Substitutions in a minibinder against PadR

The target is the PadR family transcriptional regulator PadR, from Streptomycetaceae.

Target sequence: MVPGITNPGGSSDASAASDASAASDASAASNASAASDGPVATQLRKGVLEYCVLALLRDGPRYGVELLQELGRYPMLATSQGTIYPLLSRLRRAGLADTFLRDSASGPSRRYYTLTDAGREALQEFAALWPAFRETVDHVLDLDLDLDLDPGENP

Starting binder sequence: NFDVYAAVRDLRRMLRREGRSLDQLLANYESYDRATLIRVLERILEEIEDDEGDDAEMLRDMLRDIIHRARAQ

Co-folded model of the target and the binder:
């Protein structure tokens, strides 16, 4: 038995419990970029992306490219035209978004999306569940997460 | 920052599923100057103008937005 031999590189990310400070440096920056492109991030986005889109529609009409650009400000939510337009079509069919065409002097009309009453209710239900869901997952993963008592600090 | 080339790449992929080979009009899109790209996109939009269904409406919306962005550049 040789208890002192440990593979430090292989187990540090897998034993995520207590090494949060070691992952906060250059490794964290590199992992954030690679993680946003990986299969795990893709699966996480599938569960939440439509509600992020509904949230972006809360403050007024948006068109597809505009939504794509807003989501792109957040690496974990960045997506493509091949994803956003089918998502918008699904929201329209589900009655969570309405649309209208707006004329433009410089090109063809654009389709704008607006939040319906049903879409607002779906967003409110998601927003009500999310803190408890997030906290539960963090506890199961043994992450050091205090409830953020300043929720308006960064939207 | 909207990337027109990436948007056309996604559009081509979705047009292939359409089944009329409209994506072939964009096979050489990277070599098109801006005016040519816009004309080809407008041609495709015209070809599907009267198509029915949610998929056609989605493609028209993508085309409209790409054309807008290409004209703004």
């Amino acid at each position: 038995m040789v208890p002192g031999i440990t593979n430090p590189g292989g187990s540090s990310d897998a034993s995520a419990a207590s090494d949060a400070s070691a992952a906060s440096d250059a490794s964290a920056a590199s992992n954030a970029s690679a993680a946003s492109d990986g299969p795990v991030a893709t699966q996480l986005r599938k569960g939440v992306l439509e509600y992020c889109v509904l949230a972006l529609l809360r403050d007024g009409p948006r068109y597809g490219v505009e939504l794509l650009q807003e989501l792109g400000r957040y690496p974990m939510l960045a997506t493509s035209q091949g994803t956003i337009y089918p998502l918008l079509s699904r929201l329209r069919r589900a009655g969570l978004a309405d649309t209208f065409l707006r004329d433009s002097a410089s090109g063809p009309s654009r389709r704008y999306y607006t939040l319906t009453d049903a879409g607002r209710e779906a967003l409110q239900e998601f927003a009500a569940l999310w803190p408890a869901f997030r906290e539960t997952v963090d506890h199961v993963l043994d992450l050091d997460l205090d409830l953020d008592l300043d929720p308006g600090e960064n939207p | 920052n909207f990337d027109v080339y990436a948007a056309v790449r996604d559009l081509r992929r979705m047009l292939r599923r359409e089944g009329r080979s409209l994506d072939q009009l964009l096979a050489n899109y990277e070599s098109y100057d801006r005016a040519t790209l816009i004309r080809v996109l407008e041609r495709i939009l015209e070809e599907i103008e009267d198509d029915e269904g949610d998929d056609a409406e989605m493609l028209r919306d993508m085309l409209r937005d790409i054309i807008h962005r290409a004209r703004a550049q």

All structures and changes in binding described here come from computation, not measurement.

Trial 1 makes Arg64→Leu in the binder's fourth helix, where the arginine lies against target Pro108 and near the like charge of target Arg111. Predicted binding is weaker, and the substitution is dropped. No reliable pose emerges, so removing that charge appears insufficient by itself.

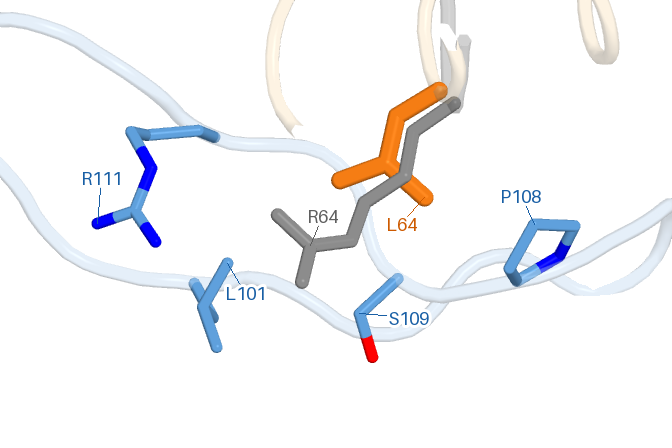
Arg64→Leu near target Pro108 and Arg111, with the old side chain gray, the new one orange and target residues blue. These views use one predicted model apiece and draw its polar contacts as dashes; the discussion ignores those that don't recur across predictions.

Trial 2 combines Asp61→Glu + Ile67→Leu. Binder Asp61 touches target Tyr85 and forms a salt bridge with Arg111, while binder Ile67 rests on target Pro108. Computed binding goes down sharply, and the parent sequence stays. The binder cannot be placed with confidence. Both substitutions preserve chemical character, so length or branching may matter at one or both positions.

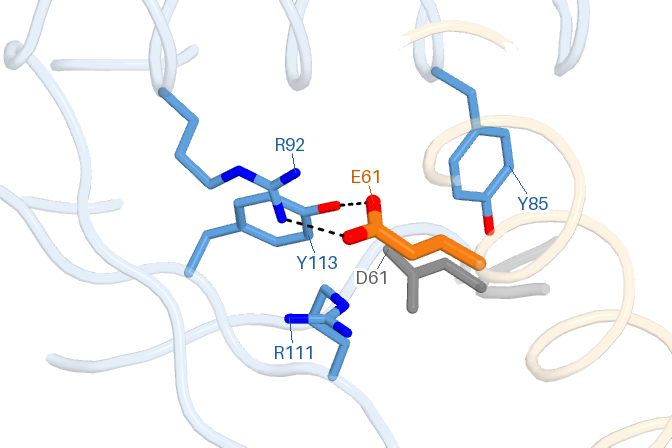
Asp61→Glu beside target Tyr85 and Arg111.

Trial 3 makes Asp10→Thr in the first helix, where the aspartate hydrogen-bonds to the backbone of target Gln81 and Gly82. The variant is predicted to bind worse and is set aside. Its pose is uncertain, but neutral threonine may be a poorer partner for backbone amides than a carboxylate.

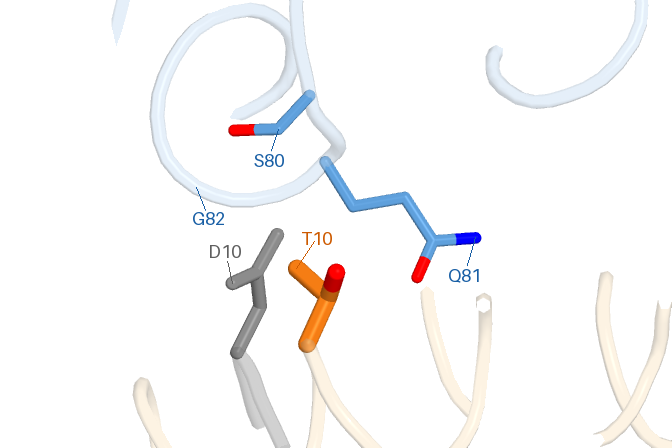
Asp10→Thr beside target Ser80, Gln81 and Gly82.

Trial 4 tests Arg64→Thr, replacing the arginine that lies on target Pro108 near Arg111. This is predicted to be advantageous, and the variant becomes the parent sequence. Thr64 touches target Pro108 and Arg110. Binder Asp65 gains a salt bridge to Arg110 and binder Arg71 a hydrogen bond to the backbone of target Ser106, although binder Met14 and His68 lose some packing. Since leucine also removed the charge, threonine's small size or polarity probably contributes.

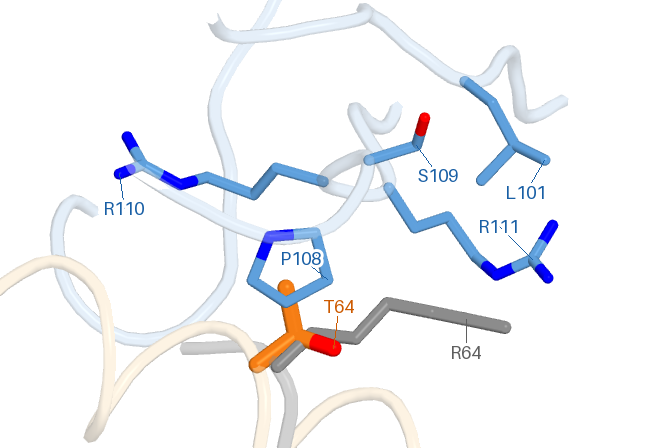
Arg64→Thr near target Pro108, Arg110 and Arg111.

Trial 5 pairs Asp65→Gly + Ile66→Met. Binder Asp65 hydrogen-bonds to target Tyr85 and the backbone of Gly64 and Val65, besides pairing with Arg110; binder Ile66 touches target Gln81. Predicted binding is much weaker, and neither is kept. There is no dependable pose. Losing the aspartate's polar contacts is a plausible cause, though methionine may share responsibility.

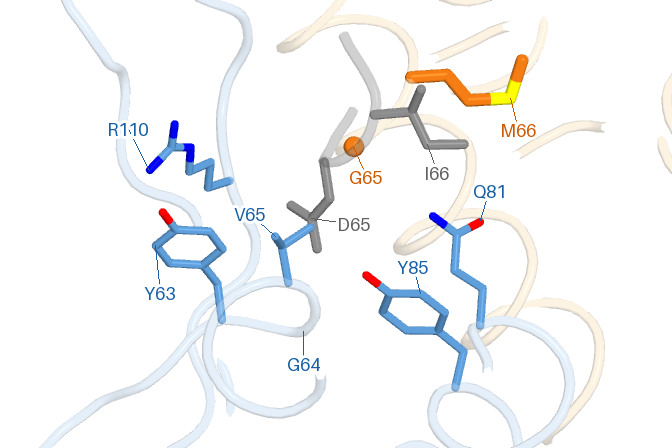
Asp65→Gly + Ile66→Met near target Val65, Gln81, Tyr85 and Arg110.

Trial 6 makes Asp54→Glu in the fourth helix, where the aspartate packs and pairs with target Arg93. The substitution is predicted to be tolerated, with no clear gain, so the parent sequence stands. Glu54 retains the salt bridge, suggesting that the flexible arginine accommodates either acid.

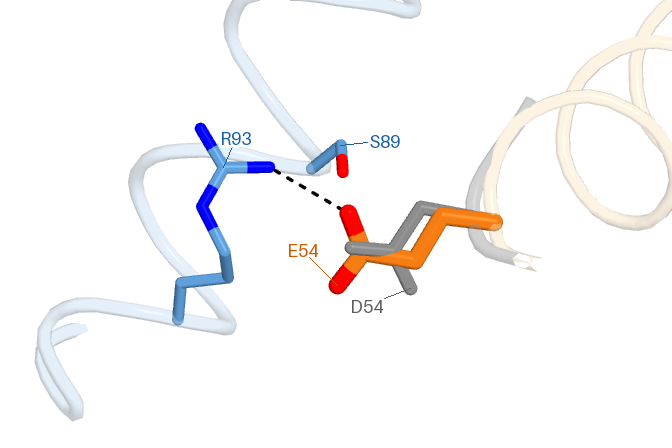
Asp54→Glu near target Ser89 and Arg93.

Trial 7 introduces Met58→Lys + Thr64→Trp. Binder Met58 covers target Tyr85 and Pro86, and binder Thr64 meets target Pro108 and Arg110. The pair is predicted to be very damaging and is discarded. Without a trustworthy pose the cause is open: lysine brings charge to a nonpolar contact, while tryptophan may crowd the target's loop.

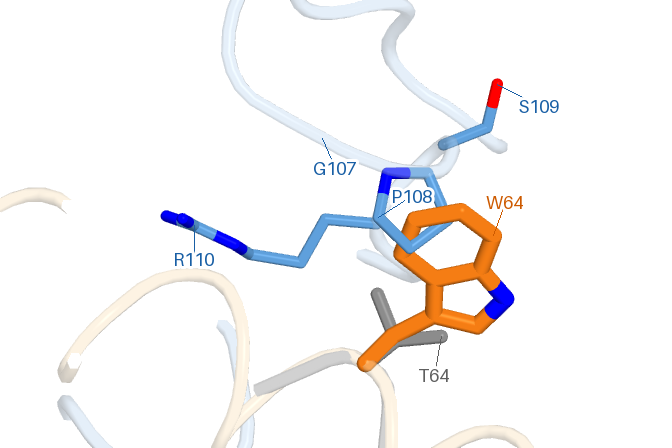
Thr64→Trp near target Pro108 and Arg110, with the variant laid onto the earlier design's pose.

Trial 8 makes Arg69→Val, where the binder's fourth helix touches target Val65. Computed binding goes up substantially, and this becomes the parent sequence. Val69 touches the same residue, so the contacts alone do not explain the gain. A compact hydrophobic group may suit the target's valine better, and shedding positive charge may help against an arginine-rich surface.

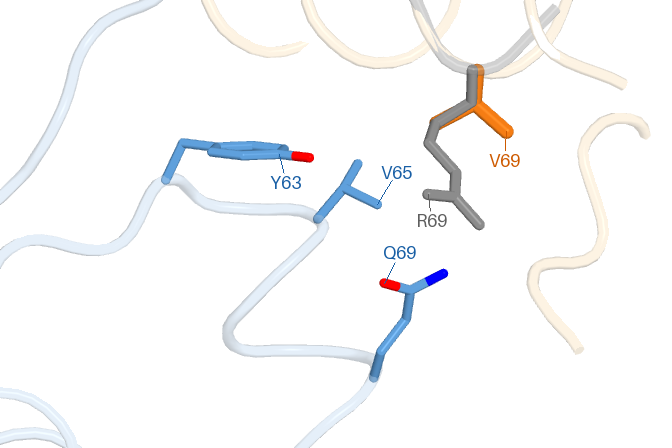
Arg69→Val near target Tyr63, Val65 and Gln69.

Trial 9 combines Leu45→Ile + Met58→Arg. Leu45, in the binder's third helix, touches target Pro108, while binder Met58 lies across target Tyr85 and Pro86. Predicted binding is weaker, leaving the parent sequence in place. Both new residues keep those contacts, and Arg58 adds a hydrogen bond to target Ser89. However, it sits near target Arg93, against which binder Asp54 no longer packs. Repulsion may outweigh the added bond.

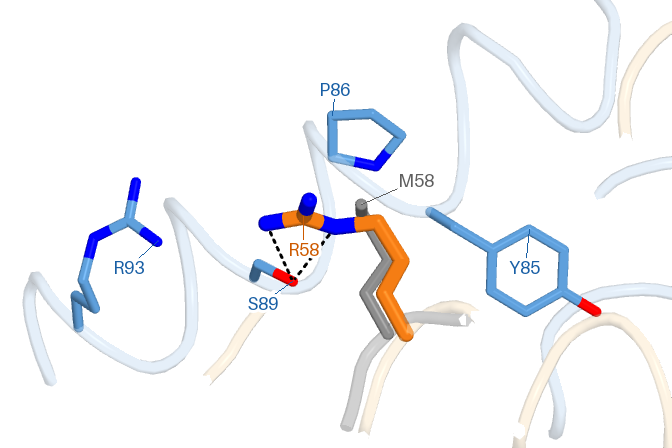
Met58→Arg near target Tyr85, Pro86, Ser89 and Arg93.

Trial 10 tests Asp54→Glu + Asp65→Ala. Binder Asp54 pairs with target Arg93; binder Asp65 touches target Val65 and hydrogen-bonds to Tyr85 and the Gly64 backbone. Computed binding goes down, and the pair is not retained. Glu54 keeps the salt bridge and hydrogen-bonds to target Ser89, but Ala65 only grazes the target. The pose shifts, costing binder Asp10 and Ile66 contacts with target Gln81. Because Glu54 alone was tolerated earlier, alanine is the likelier cause.

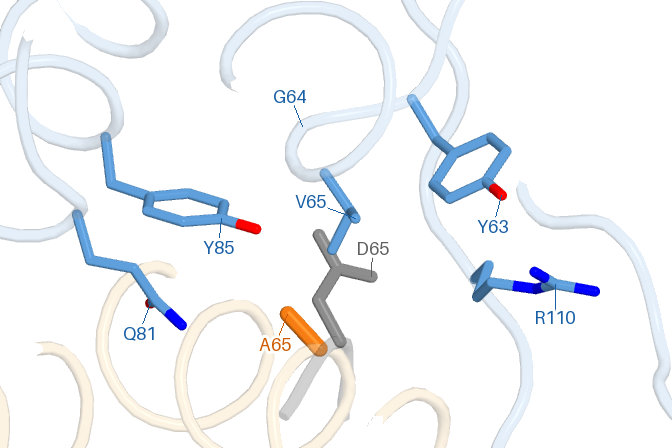
Asp65→Ala near target Gly64, Val65 and Tyr85.

Trial 11 makes Met58→Arg alone, replacing the methionine on target Tyr85 and Pro86. The binder is predicted to bind worse, so methionine stays. Arg58 preserves the packing but again approaches target Arg93. Binder Ala7 loses contact with target Gln81, and binder Asp10 loses hydrogen bonds to target Ser80 and Gln81. Positive charge here seems sufficient to unsettle the interface.

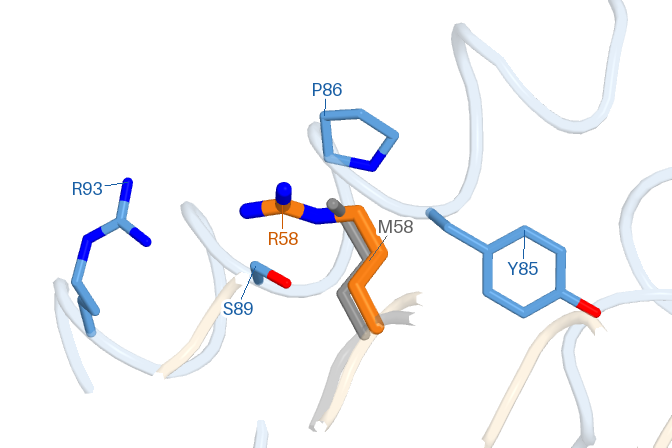
Met58→Arg beside target Tyr85, Pro86 and Arg93.

Trial 12 introduces Ala27→Arg + Tyr29→Pro in the binder's second helix, where neither residue has lasting contact with the target. Predicted binding is essentially unchanged, and the parent sequence is kept. The replacements also stay out of contact, which probably explains the result, though proline can still disturb a helix.

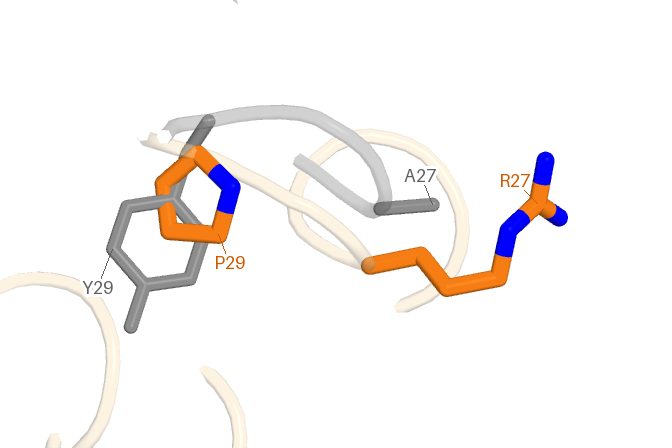
Ala27→Arg + Tyr29→Pro, with no target residue close enough to draw.

Trial 13 pairs Phe2→Tyr + His68→Phe. Phe2, in the binder's opening loop, touches target Val65 and Leu68. His68, in its fourth helix, meets target Gly107 and Arg110 and hydrogen-bonds to the Pro108 backbone. Predicted binding is stronger, and both enter the parent sequence. Tyr2 keeps target Val65 and hydrogen-bonds to Gln81, while Phe68 lies against target Ser104 and Arg110. Binder Asp65 gains contact with target Tyr63 but loses its bond to Gly64. Either the added hydroxyl or an aromatic ring against arginine could account for the gain.

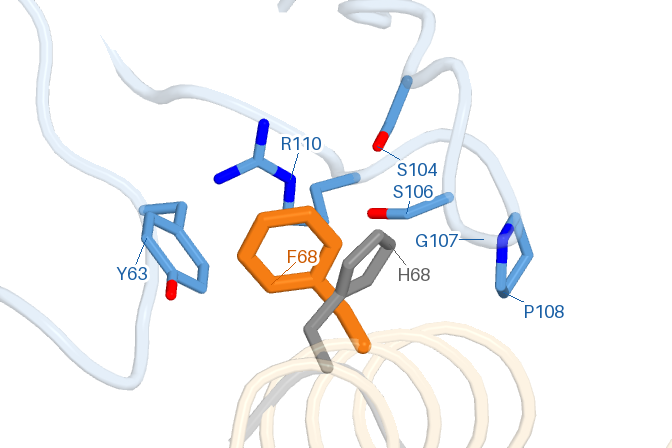
His68→Phe near target Ser104, Pro108 and Arg110.

Trial 14 makes Glu46→Ala at a third-helix position with no persistent target contact. Computed binding holds about level, and the substitution is not adopted. Alanine makes no lasting contact either, so this acid appears to contribute little to recognition.

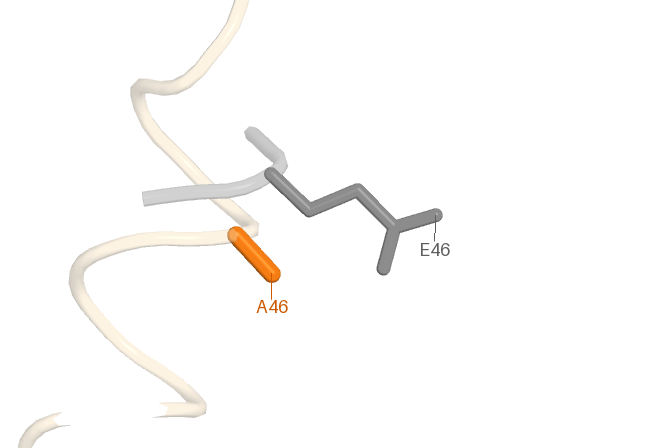
Glu46→Ala, with no target residue near enough to show.

Trial 15 combines Asp61→Leu + Val69→Thr. Binder Asp61 touches target Tyr85 and pairs with Arg111, and binder Val69 rests on target Val65. The variant is predicted to bind far worse and is dropped. No convincing pose is found. Leucine cannot form the salt bridge and threonine adds polarity to a hydrophobic contact, but their effects cannot be separated.

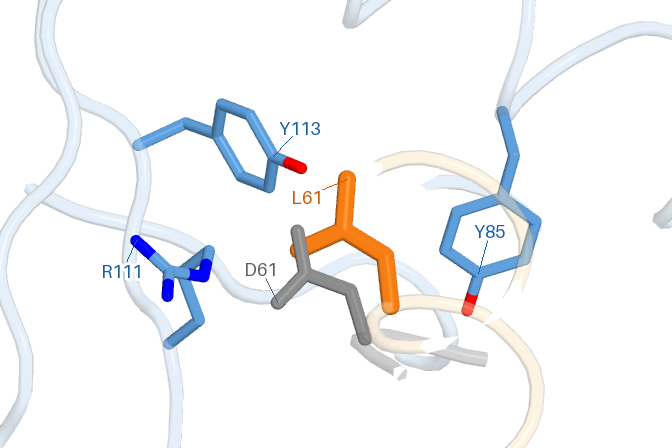
Asp61→Leu near target Tyr85, Arg111 and Tyr113.

Trial 16 makes Asp65→Tyr, replacing the binder residue that nestles among target Tyr63, Val65 and Tyr85 and hydrogen-bonds to Tyr85. This is predicted to be severely damaging, so aspartate remains. Of those partners, the new ring keeps only Val65, and packing against target Gln81 and Arg93 is lost elsewhere. Tyrosine is probably too large to reproduce the aspartate's bonding geometry.

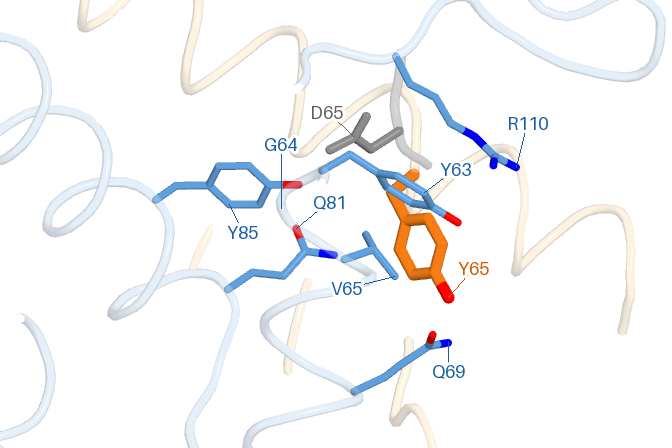
Asp65→Tyr among target Tyr63, Val65 and Tyr85.

Trial 17 tests Asp65→Gly alone, removing the side chain that touches target Tyr63 and Val65 and bonds to Tyr85. Computed binding goes down steeply, and the parent sequence stands. Gly65 just brushes target Val65, and binder Asp61 trades its salt bridge with target Arg111 for a hydrogen bond to Tyr113. Together with alanine and tyrosine, this suggests a need for a short, hydrogen-bonding side chain. Glycine may also loosen the helix.

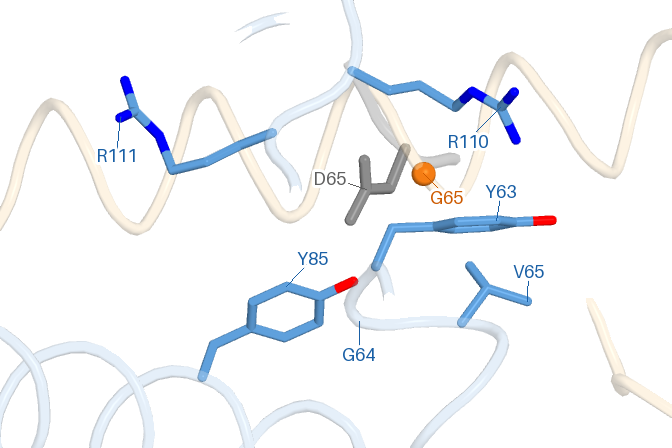
Asp65→Gly near target Tyr63, Val65, Tyr85 and Arg111.

Trial 18 introduces Asp10→Phe + Arg71→Phe. Binder Asp10 hydrogen-bonds to the backbone of target Gln81, while binder Arg71 only skims target Ser106 and Gly107. Predicted binding is far weaker, and neither is kept. Phe10 touches target Gln81 and Gly82 without that bond, and Phe71 remains peripheral. The pose shifts, taking binder Asp61 off target Tyr85 and binder Met62 off Gln81. The earlier threonine result points toward position 10, although this pair does not isolate it.

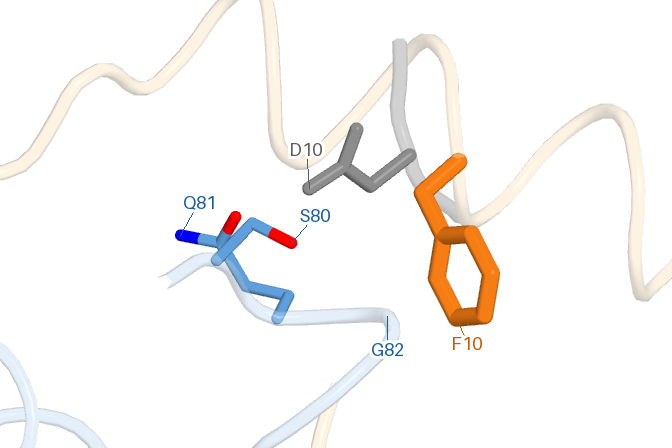
Asp10→Phe beside target Ser80, Gln81 and Gly82.

The best design overall carries Phe2→Tyr + Arg64→Thr + His68→Phe + Arg69→Val. It has a confidently modelled interface and is predicted to bind far better than the starting binder.

Final binder sequence: NYDVYAAVRDLRRMLRREGRSLDQLLANYESYDRATLIRVLERILEEIEDDEGDDAEMLRDMLTDIIFVARAQ

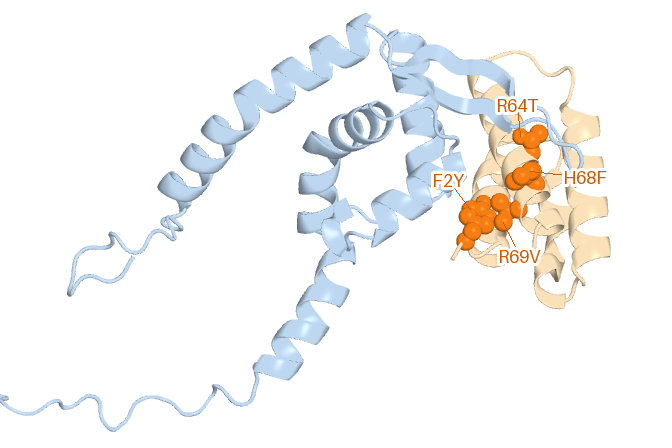
The final complex, with the target pale blue, the binder pale orange and side chains that differ from the start as orange spheres.

Against this target, the predictions favor a binder whose fourth helix presents acids to the target's arginines: Asp or Glu at 54 for Arg93, Glu57 for Arg92 and Arg111, and Asp61 for Arg111. They also favor short acids as hydrogen-bonding anchors, with binder Asp65 at target Tyr85 and binder Asp10 at the backbone of target Gln81.

Around these, the favored design places Met58 and Met62 on target Tyr85, compact hydrophobic Val69 on target Val65, and small, polar Thr64 alongside Ile67 on target Pro108. Aromatic Tyr2 and Phe68, supported only as a pair, meet target Gln81 and Arg110 respectively. The predictions argue against arginine at binder positions 58, 64 and 69, leucine at 64, and giving up the aspartates at 10 and 65 or, less certainly, 61.